A binder for this site on a CBS domain-containing protein from Saprospirales faces a problem of mixed chemistry. The target's helices display leucines and aromatic rings, which favor being covered, while among and around them lie histidines and charged groups, which are costly to strip of water without a polar partner. The binder here was a 64-residue miniprotein with two helices. All complexes were computer models, and the binding outcomes were predicted from them, not measured.

Target sequence: MMNEAIHTIMTKNPIALSPKHTIADVESLFKHHRIHHLPVLEEGNLIGLITTYDLWNHRSSNPNDTFVTDVMNTRIVKISINDKIGTAAELFLDNRFHALPVMDGDKLVGIVTTFDVLKYEFKKEYDNIILYKDVFDPNLRTA

Starting binder: GRRYNFRTTEDRLWILRELLGMLQFILSIEDALSGPDAPEASEERRDYIRFMAIFERLEAEANQ

Backbone model:
């Protein structure tokens, strides 16, 4: 049933890094924008993806002296704007990553995440959850 | 062809459980990186709580 094109749920025009950015820049952007992934572009070309997990793995490095290119993932799974949402779901489950760059040809046009897929697949349940007692359980709010 | 149908309660429970586990891990790393100045419940954390509620409901329905 996940037959709609990926561009219907993706984040368009994502914030991007350049090779001159440091881990300190990434930490600031993750905190300020409340995001968990950033593409790295060099002259408009996608060259890498850096995530919260990558920051955790390099947490002993000096963030002001470490460039994103030293930390980022360069073997990036990407998806086309014309691929289906179900393809993204399968990629997330098979590879255990949280974000996919969305490409139109060679151009980065968006990012899709595991949250985007969940909101799409469970839209009915998600939209109706605030009408049920268990959504407003005070214990859930402390989690 | 896709390997996951997503039409059965079993498939929907499976994908929800797996993606929630992955999201919980990311949120725990975010908390560790943010330290004591962690913000109020983010939209992502609220979404996680909502999806946990959805999971619990679907799981209860599957066990009837």
């Amino acid at each position: 049933m996940m037959n709609e094109a990926i561009h219907t749920i993706m984040t368009k025009n994502p914030i991007a890094l350049s090779p001159k950015h440091t881990i300190a820049d990434v930490e600031s952007l993750f905190k300020h924008h409340r995001i968990h992934h950033l593409p790295v572009l060099e002259e408009g070309n996608l060259i890498g993806l850096i995530t919260t997990y990558d920051l955790w793995n390099h947490r002993s490095s000096n963030p002001n002296d470490t460039f994103v290119t030293d930390v980022m993932n360069t073997r990036i799974v990407k998806i086309s704007i014309n691929d289906k949402i179900g393809t993204a779901a399968e990629l997330f489950l098979d590879n255990r990553f949280h974000a996919l760059p969305v490409m139109d040809g060679d151009k980065l046009v968006g990012i899709v995440t595991t949250f985007d897929v969940l909101k799409y697949e469970f839209k009915k349940e998600y939209d109706n959850i605030i009408l049920y007692k268990d959504v407003f359980d005070p214990n859930l709010r402390t989690a | 062809g896709r390997r996951y149908n997503f039409r059965t309660t079993e498939d929907r429970l499976w994908i929800l459980r797996e993606l929630l586990g992955m999201l919980q891990f990311i949120l725990s790393i975010e908390d560790a990186l943010s330290g004591p100045d962690a913000p109020e419940a983010s939209e992502e954390r609220r979404d996680y709580i909502r999806f946990m509620a959805i999971f619990e409901r679907l799981e209860a329905e599957a066990n009837q």

Each trial mutated the running best, initially the starting binder, and was compared with it. Residues belong to the binder unless identified as the target's.

## Trial 1: E30→L

E30, on the first helix, lay against target H36. Replacing it with leucine left predicted binding about the same, and the mutation was not kept. L30 touched target H36 and T52, while I26 lost contact with that histidine, so gains and losses may have cancelled.

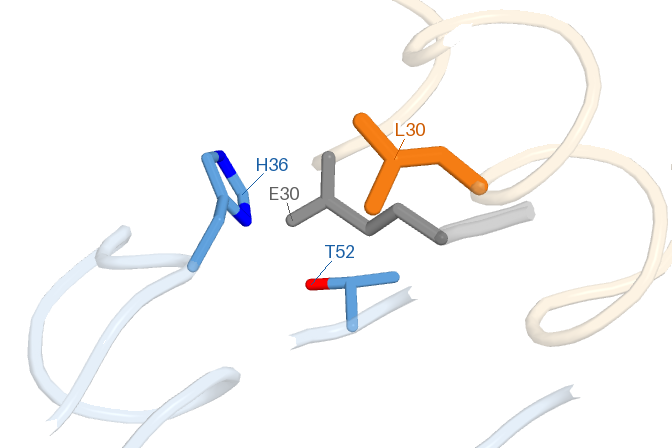
E30→L beside target H36 and T52, with the old side chain in gray, the new one in orange and target residues in blue. These views use one predicted model apiece and draw its polar contacts as dashes; the discussion ignores those that don't recur across predictions.

## Trial 2: L58→G

L58, on the second helix, rested on target F122. With glycine there, computed binding went down, and leucine stayed. G58 only grazed target Y132, and the binder shifted, with R12 losing its hydrogen bond to the backbone of target E121. Glycine removes the side chain and tends to destabilize helices, and either effect could account for the loss.

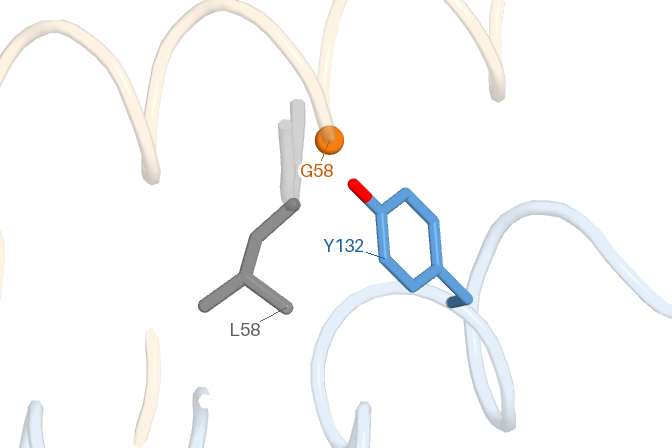
L58→G near target Y132, with the old binder laid onto the new pose.

## Trial 3: I15→L

I15, on the first helix, contacted target L93. Its isomer leucine came out ahead in the prediction and entered the running best. In a shifted pose, L15 reached target F92 and L118, and D11 met target L93. Leucine branches farther from the backbone than isoleucine, which probably suited both the helix and this nonpolar surface.

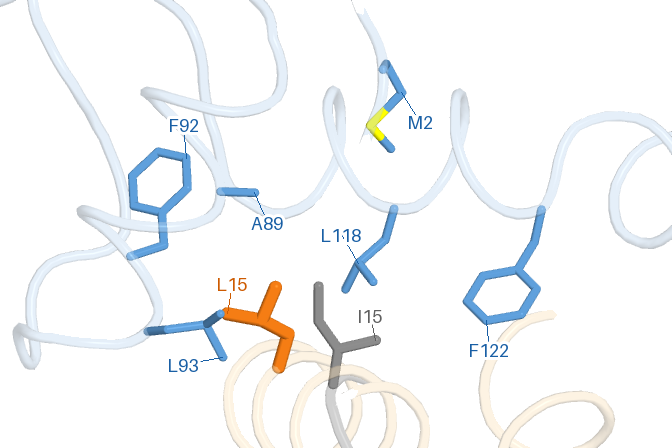
I15→L among target M2, A89, F92, L93, L118 and F122.

## Trial 4: R57→W

R57, on the second helix, leaned on target E125 and formed a salt bridge with it. Tryptophan made no appreciable difference in silico and was not adopted. W57 still touched target E125 but could not pair with its charge, suggesting that the bridge contributed little.

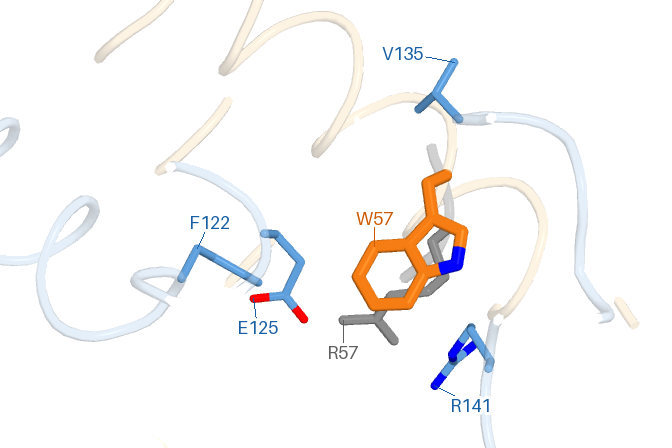
R57→W with target F122, E125, V135 and R141.

## Trial 5: R57→E

This mutation reversed the charge of R57, the salt-bridge partner of target E125. Computed binding held level, and arginine remained. The pose moved, E57 settled against target I129, and R12 gained a bridge to target E125. With tryptophan also tolerated, position 57 appeared to have little chemical preference.

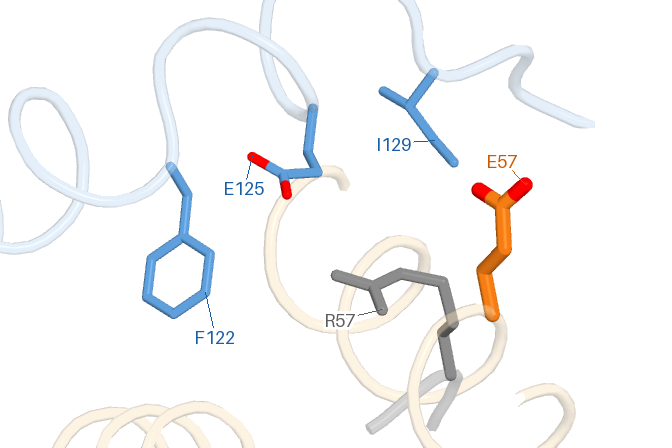
R57→E with target F122, E125 and I129.

## Trial 6: E43→Q

E43, on the second helix, touched target R34. Glutamine, similar in shape but neutral, drew even in the prediction and was set aside. Q43 made only glancing contact with target R34 and Y126, so the acid was probably not an important anchor in this pose.

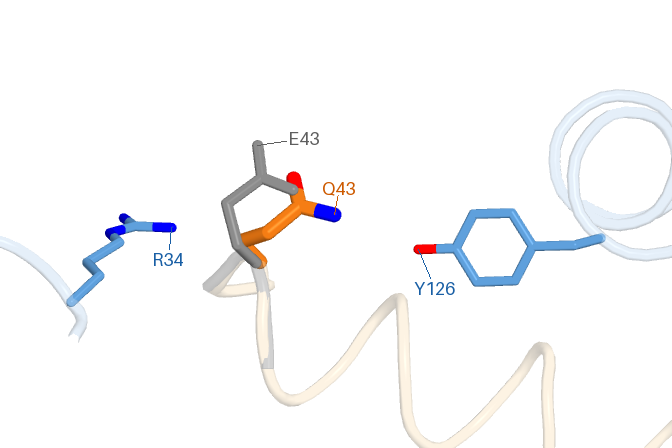
E43→Q near target R34 and Y126.

## Trial 7: R46→E

R46, about a turn farther along, lay against target L131. Switching to glutamate left expected affinity essentially unchanged, and the running best stood. E46 kept that contact and added a salt bridge to target K133. Ion pairs at an interface's edge often barely repay the cost of displacing water, which may have applied here.

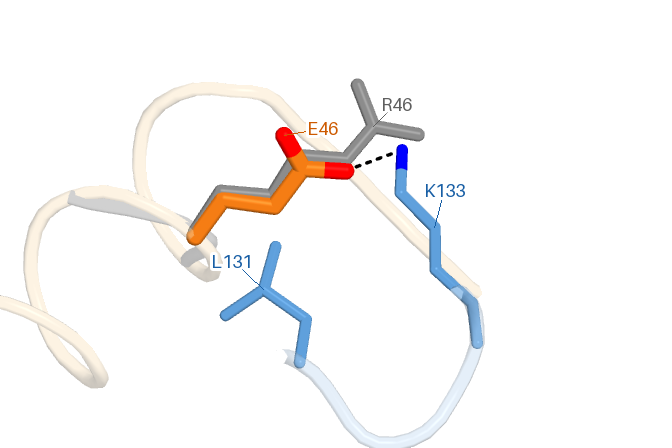
R46→E with target L131 and K133.

## Trial 8: M22→R

M22, midway along the first helix, contacted target H37 and H98. Arginine performed about as well in silico and was not carried forward. In a shifted pose, R22 touched target L93 and H98 and donated hydrogen bonds to the backbone of target F92, L93 and N95. E18, however, lost its salt bridge to target R96. That loss and the cost of partly burying a charge may have offset the new bonds.

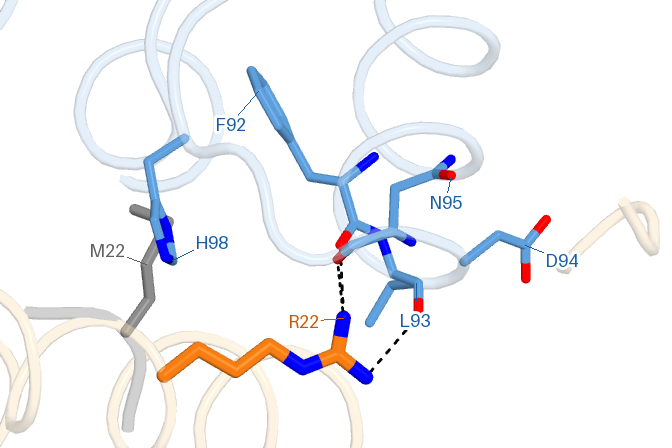
M22→R with target F92, L93, D94, N95 and H98, the old binder superimposed on the new pose.

## Trial 9: L15→R + L58→H

Two leucines became polar residues: L15, which touched target F92 and L118, and L58, which touched target F122. Together the mutations were predicted neither to strengthen nor to weaken binding, and both leucines stayed. The binder repositioned, with R15 lying along target M2 and L93 and pairing with target E121, while H58 hydrogen-bonded to target E125. Polar bonds may have compensated for lost nonpolar contact, although the two mutations' effects could not be separated.

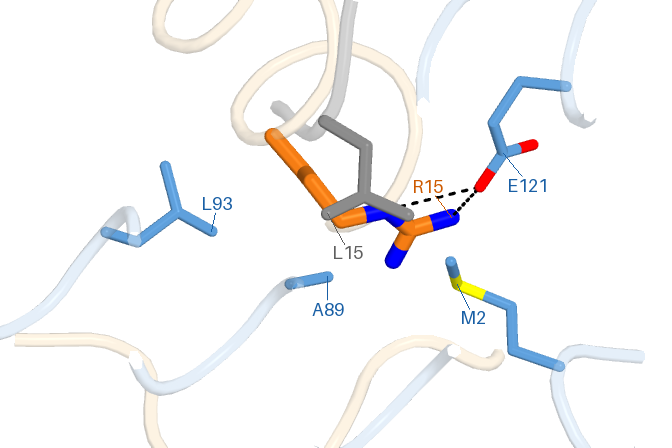
L15→R with target M2, A89, L93 and E121, the old binder laid onto the new pose.

## Trial 10: I26→D + S34→F

On the first helix, I26 touched target H36, whereas S34 had no consistent partner. Aspartate and phenylalanine at these positions were predicted to strengthen binding, and both joined the running best. D26 contacted target H36 and H98, hydrogen-bonding to the latter, and F34 covered target E27, F30 and K31.

A carboxylate can accept a hydrogen bond from histidine, and a phenyl ring can cover surface beyond serine's reach, so either mutation could have helped. The pose also shifted, taking L15 away from target F92 and L118 and pairing R12 with target E125.

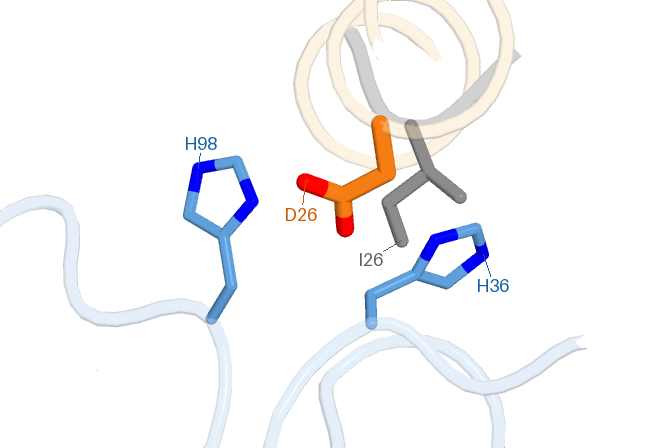
I26→D beside target H36 and H98, with the old binder superimposed on the new pose.

## Trial 11: L33→F

L33, late in the first helix, nestled against target T52, L55 and W56. Phenylalanine underperformed in silico and was dropped. F33 retained target L55 and W56 but exchanged target T52 for target E27. The larger, flat ring probably fitted this patch less closely than leucine.

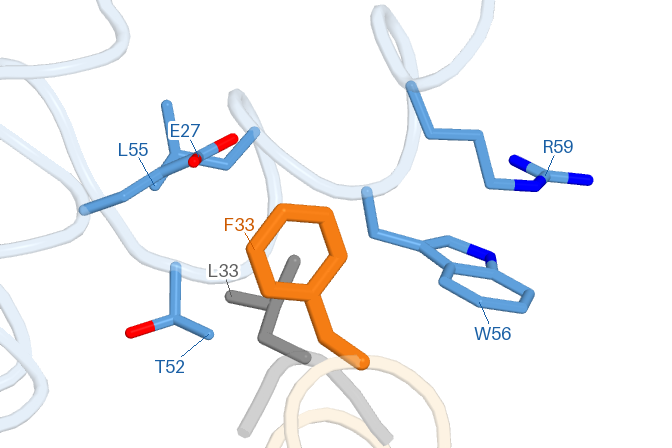
L33→F among target E27, T52, L55, W56 and R59.

## Trial 12: R2→E

R2, in the N-terminal loop, only brushed target E90. Glutamate was expected to reduce affinity, so arginine was retained. E2 scarcely reached target N3, and such marginal contacts explained little. Longer-range repulsion from target E90 was one possible cause, as were distant changes, including L23 and E44 losing contact with target F115.

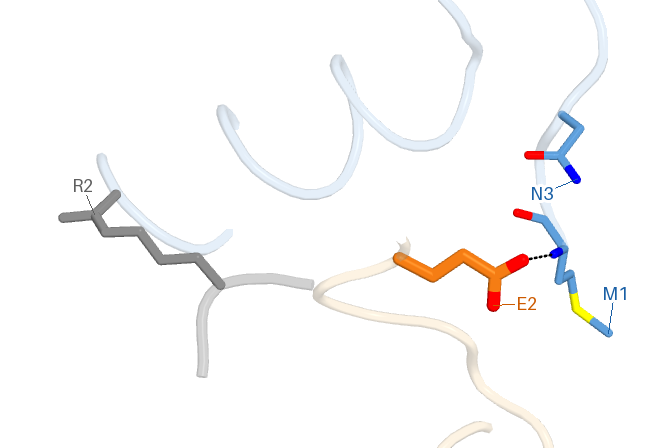
R2→E near target M1 and N3, with the old binder laid onto the new pose.

## Trial 13: L20→G

L20, on the first helix, had only faint contact with target L118. The glycine variant came out behind in the prediction and was discarded. G20 was similarly marginal to target L118, while L23 and E44 parted from target F115. Since little direct contact was at stake, leucine probably mattered by supporting the helix and positioning its neighbors.

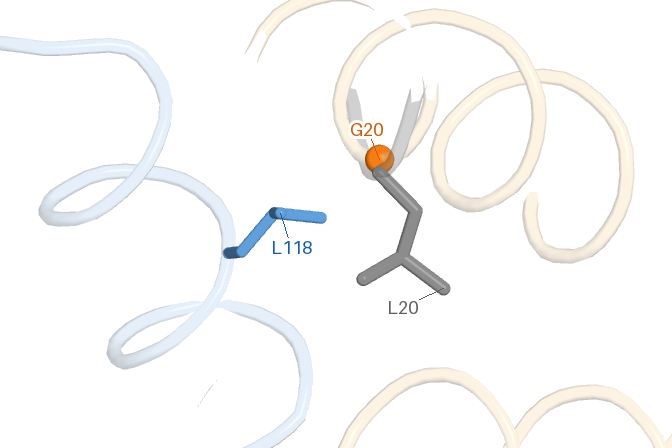
L20→G near target L118.

## Trial 14: L19→V

L19 sat against T114, V117 and L118 on a target helix. Shortening it to valine lowered computed binding, and leucine was kept. V19 still touched target T114 and L118 but no longer reached target V117. Incomplete filling of this patch was the likely cause, perhaps compounded by valine's weaker preference for helices.

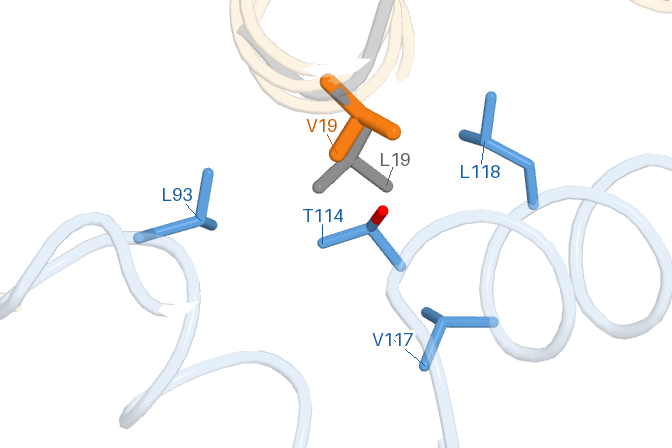
L19→V with target L93, T114, V117 and L118.

## Trial 15: D26→T

D26 touched target H36 and hydrogen-bonded to target H98. Threonine was predicted to weaken binding, leaving aspartate in place. T26 preserved both contacts and the hydrogen bond, so these alone did not explain the result, though L19 slipped off target V117. A charged acceptor may suit the histidines better than a neutral hydroxyl. The comparison favored aspartate over threonine without settling its share of the gain in trial 10.

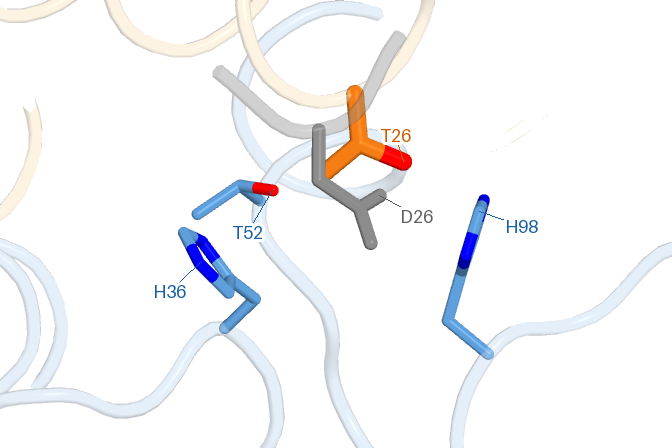
D26→T with target H36, T52 and H98.

## Trial 16: D37→I

D37, in the loop between the helices, formed a salt bridge with target R34. Isoleucine outperformed it in silico and became part of the running best. I37 lay against the same arginine, while farther away F6 gained contact with target E90, and L15 with target M2 and A89. Arginine has a hydrocarbon stem as well as a charged tip, and covering it may have been worth more than an exposed ion pair. The distant adjustments could also have contributed.

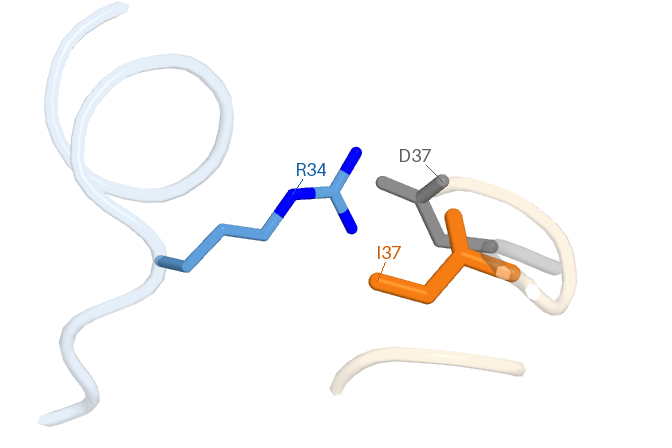
D37→I beside target R34.

## Trial 17: L27→Y

L27, on the first helix, hardly reached target H36. With tyrosine, computed binding stayed about level, and the running best was unchanged. Y27 made fuller contact with that histidine, but F25 lost target H98 and E43 lost target F115. The larger ring seemed to redistribute contacts without a net benefit.

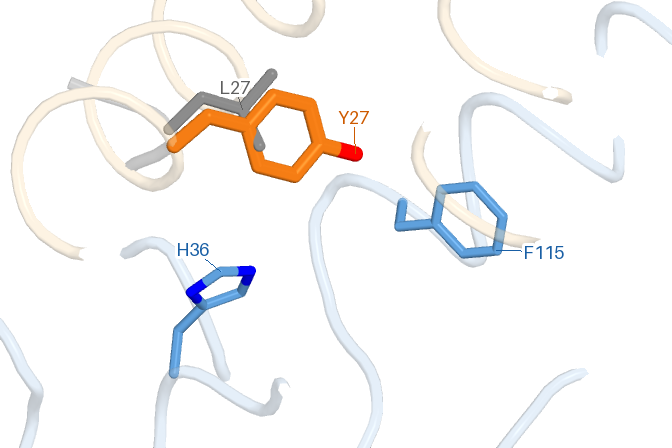
L27→Y with target H36 and F115.

## What this target wants from a binder

The overall best design, from trial 16, carried I15→L + I26→D + S34→F + D37→I. It came out far ahead of the start in the prediction, and its interface was modelled with confidence.

Final binder: GRRYNFRTTEDRLWLLRELLGMLQFDLSIEDALFGPIAPEASEERRDYIRFMAIFERLEAEANQ

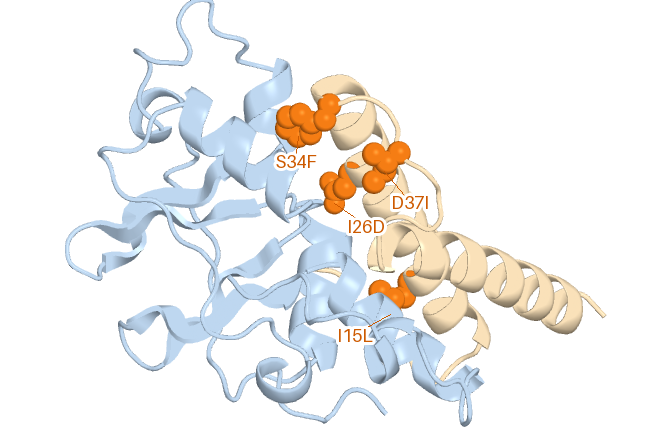
The whole final complex, with the target in pale blue, the binder in pale orange and side chains that differ from the start as orange spheres.

The predictions favored a largely nonpolar face on the first helix, with closely matched shapes. Leucine was preferred to isoleucine at 15, which ended beside target M2, A89 and L93, to valine at 19, against target T114, V117 and L118, and to phenylalanine at 33, against target T52, L55 and W56. They also favored aspartate at 26 by target H36 and H98, combined with phenylalanine at 34 over target E27, F30 and K31, and a nonpolar isoleucine at 37 against target R34.

In the final model, the second helix covered the region around target F115, F122 and Y126 with F51, I54 and F55, while R12 and E18 on the first helix supplied salt bridges, although none of these positions was varied. The substitutions tried at 22, 27, 30, 43, 46 and 57 made little predicted difference, even when they added hydrogen bonds or an ion pair. The changes to avoid, by these predictions, were glycine at helical positions 20 and 58, a shorter side chain at 19, a bulkier ring at 33, threonine in place of aspartate at 26, and charge reversal at R2.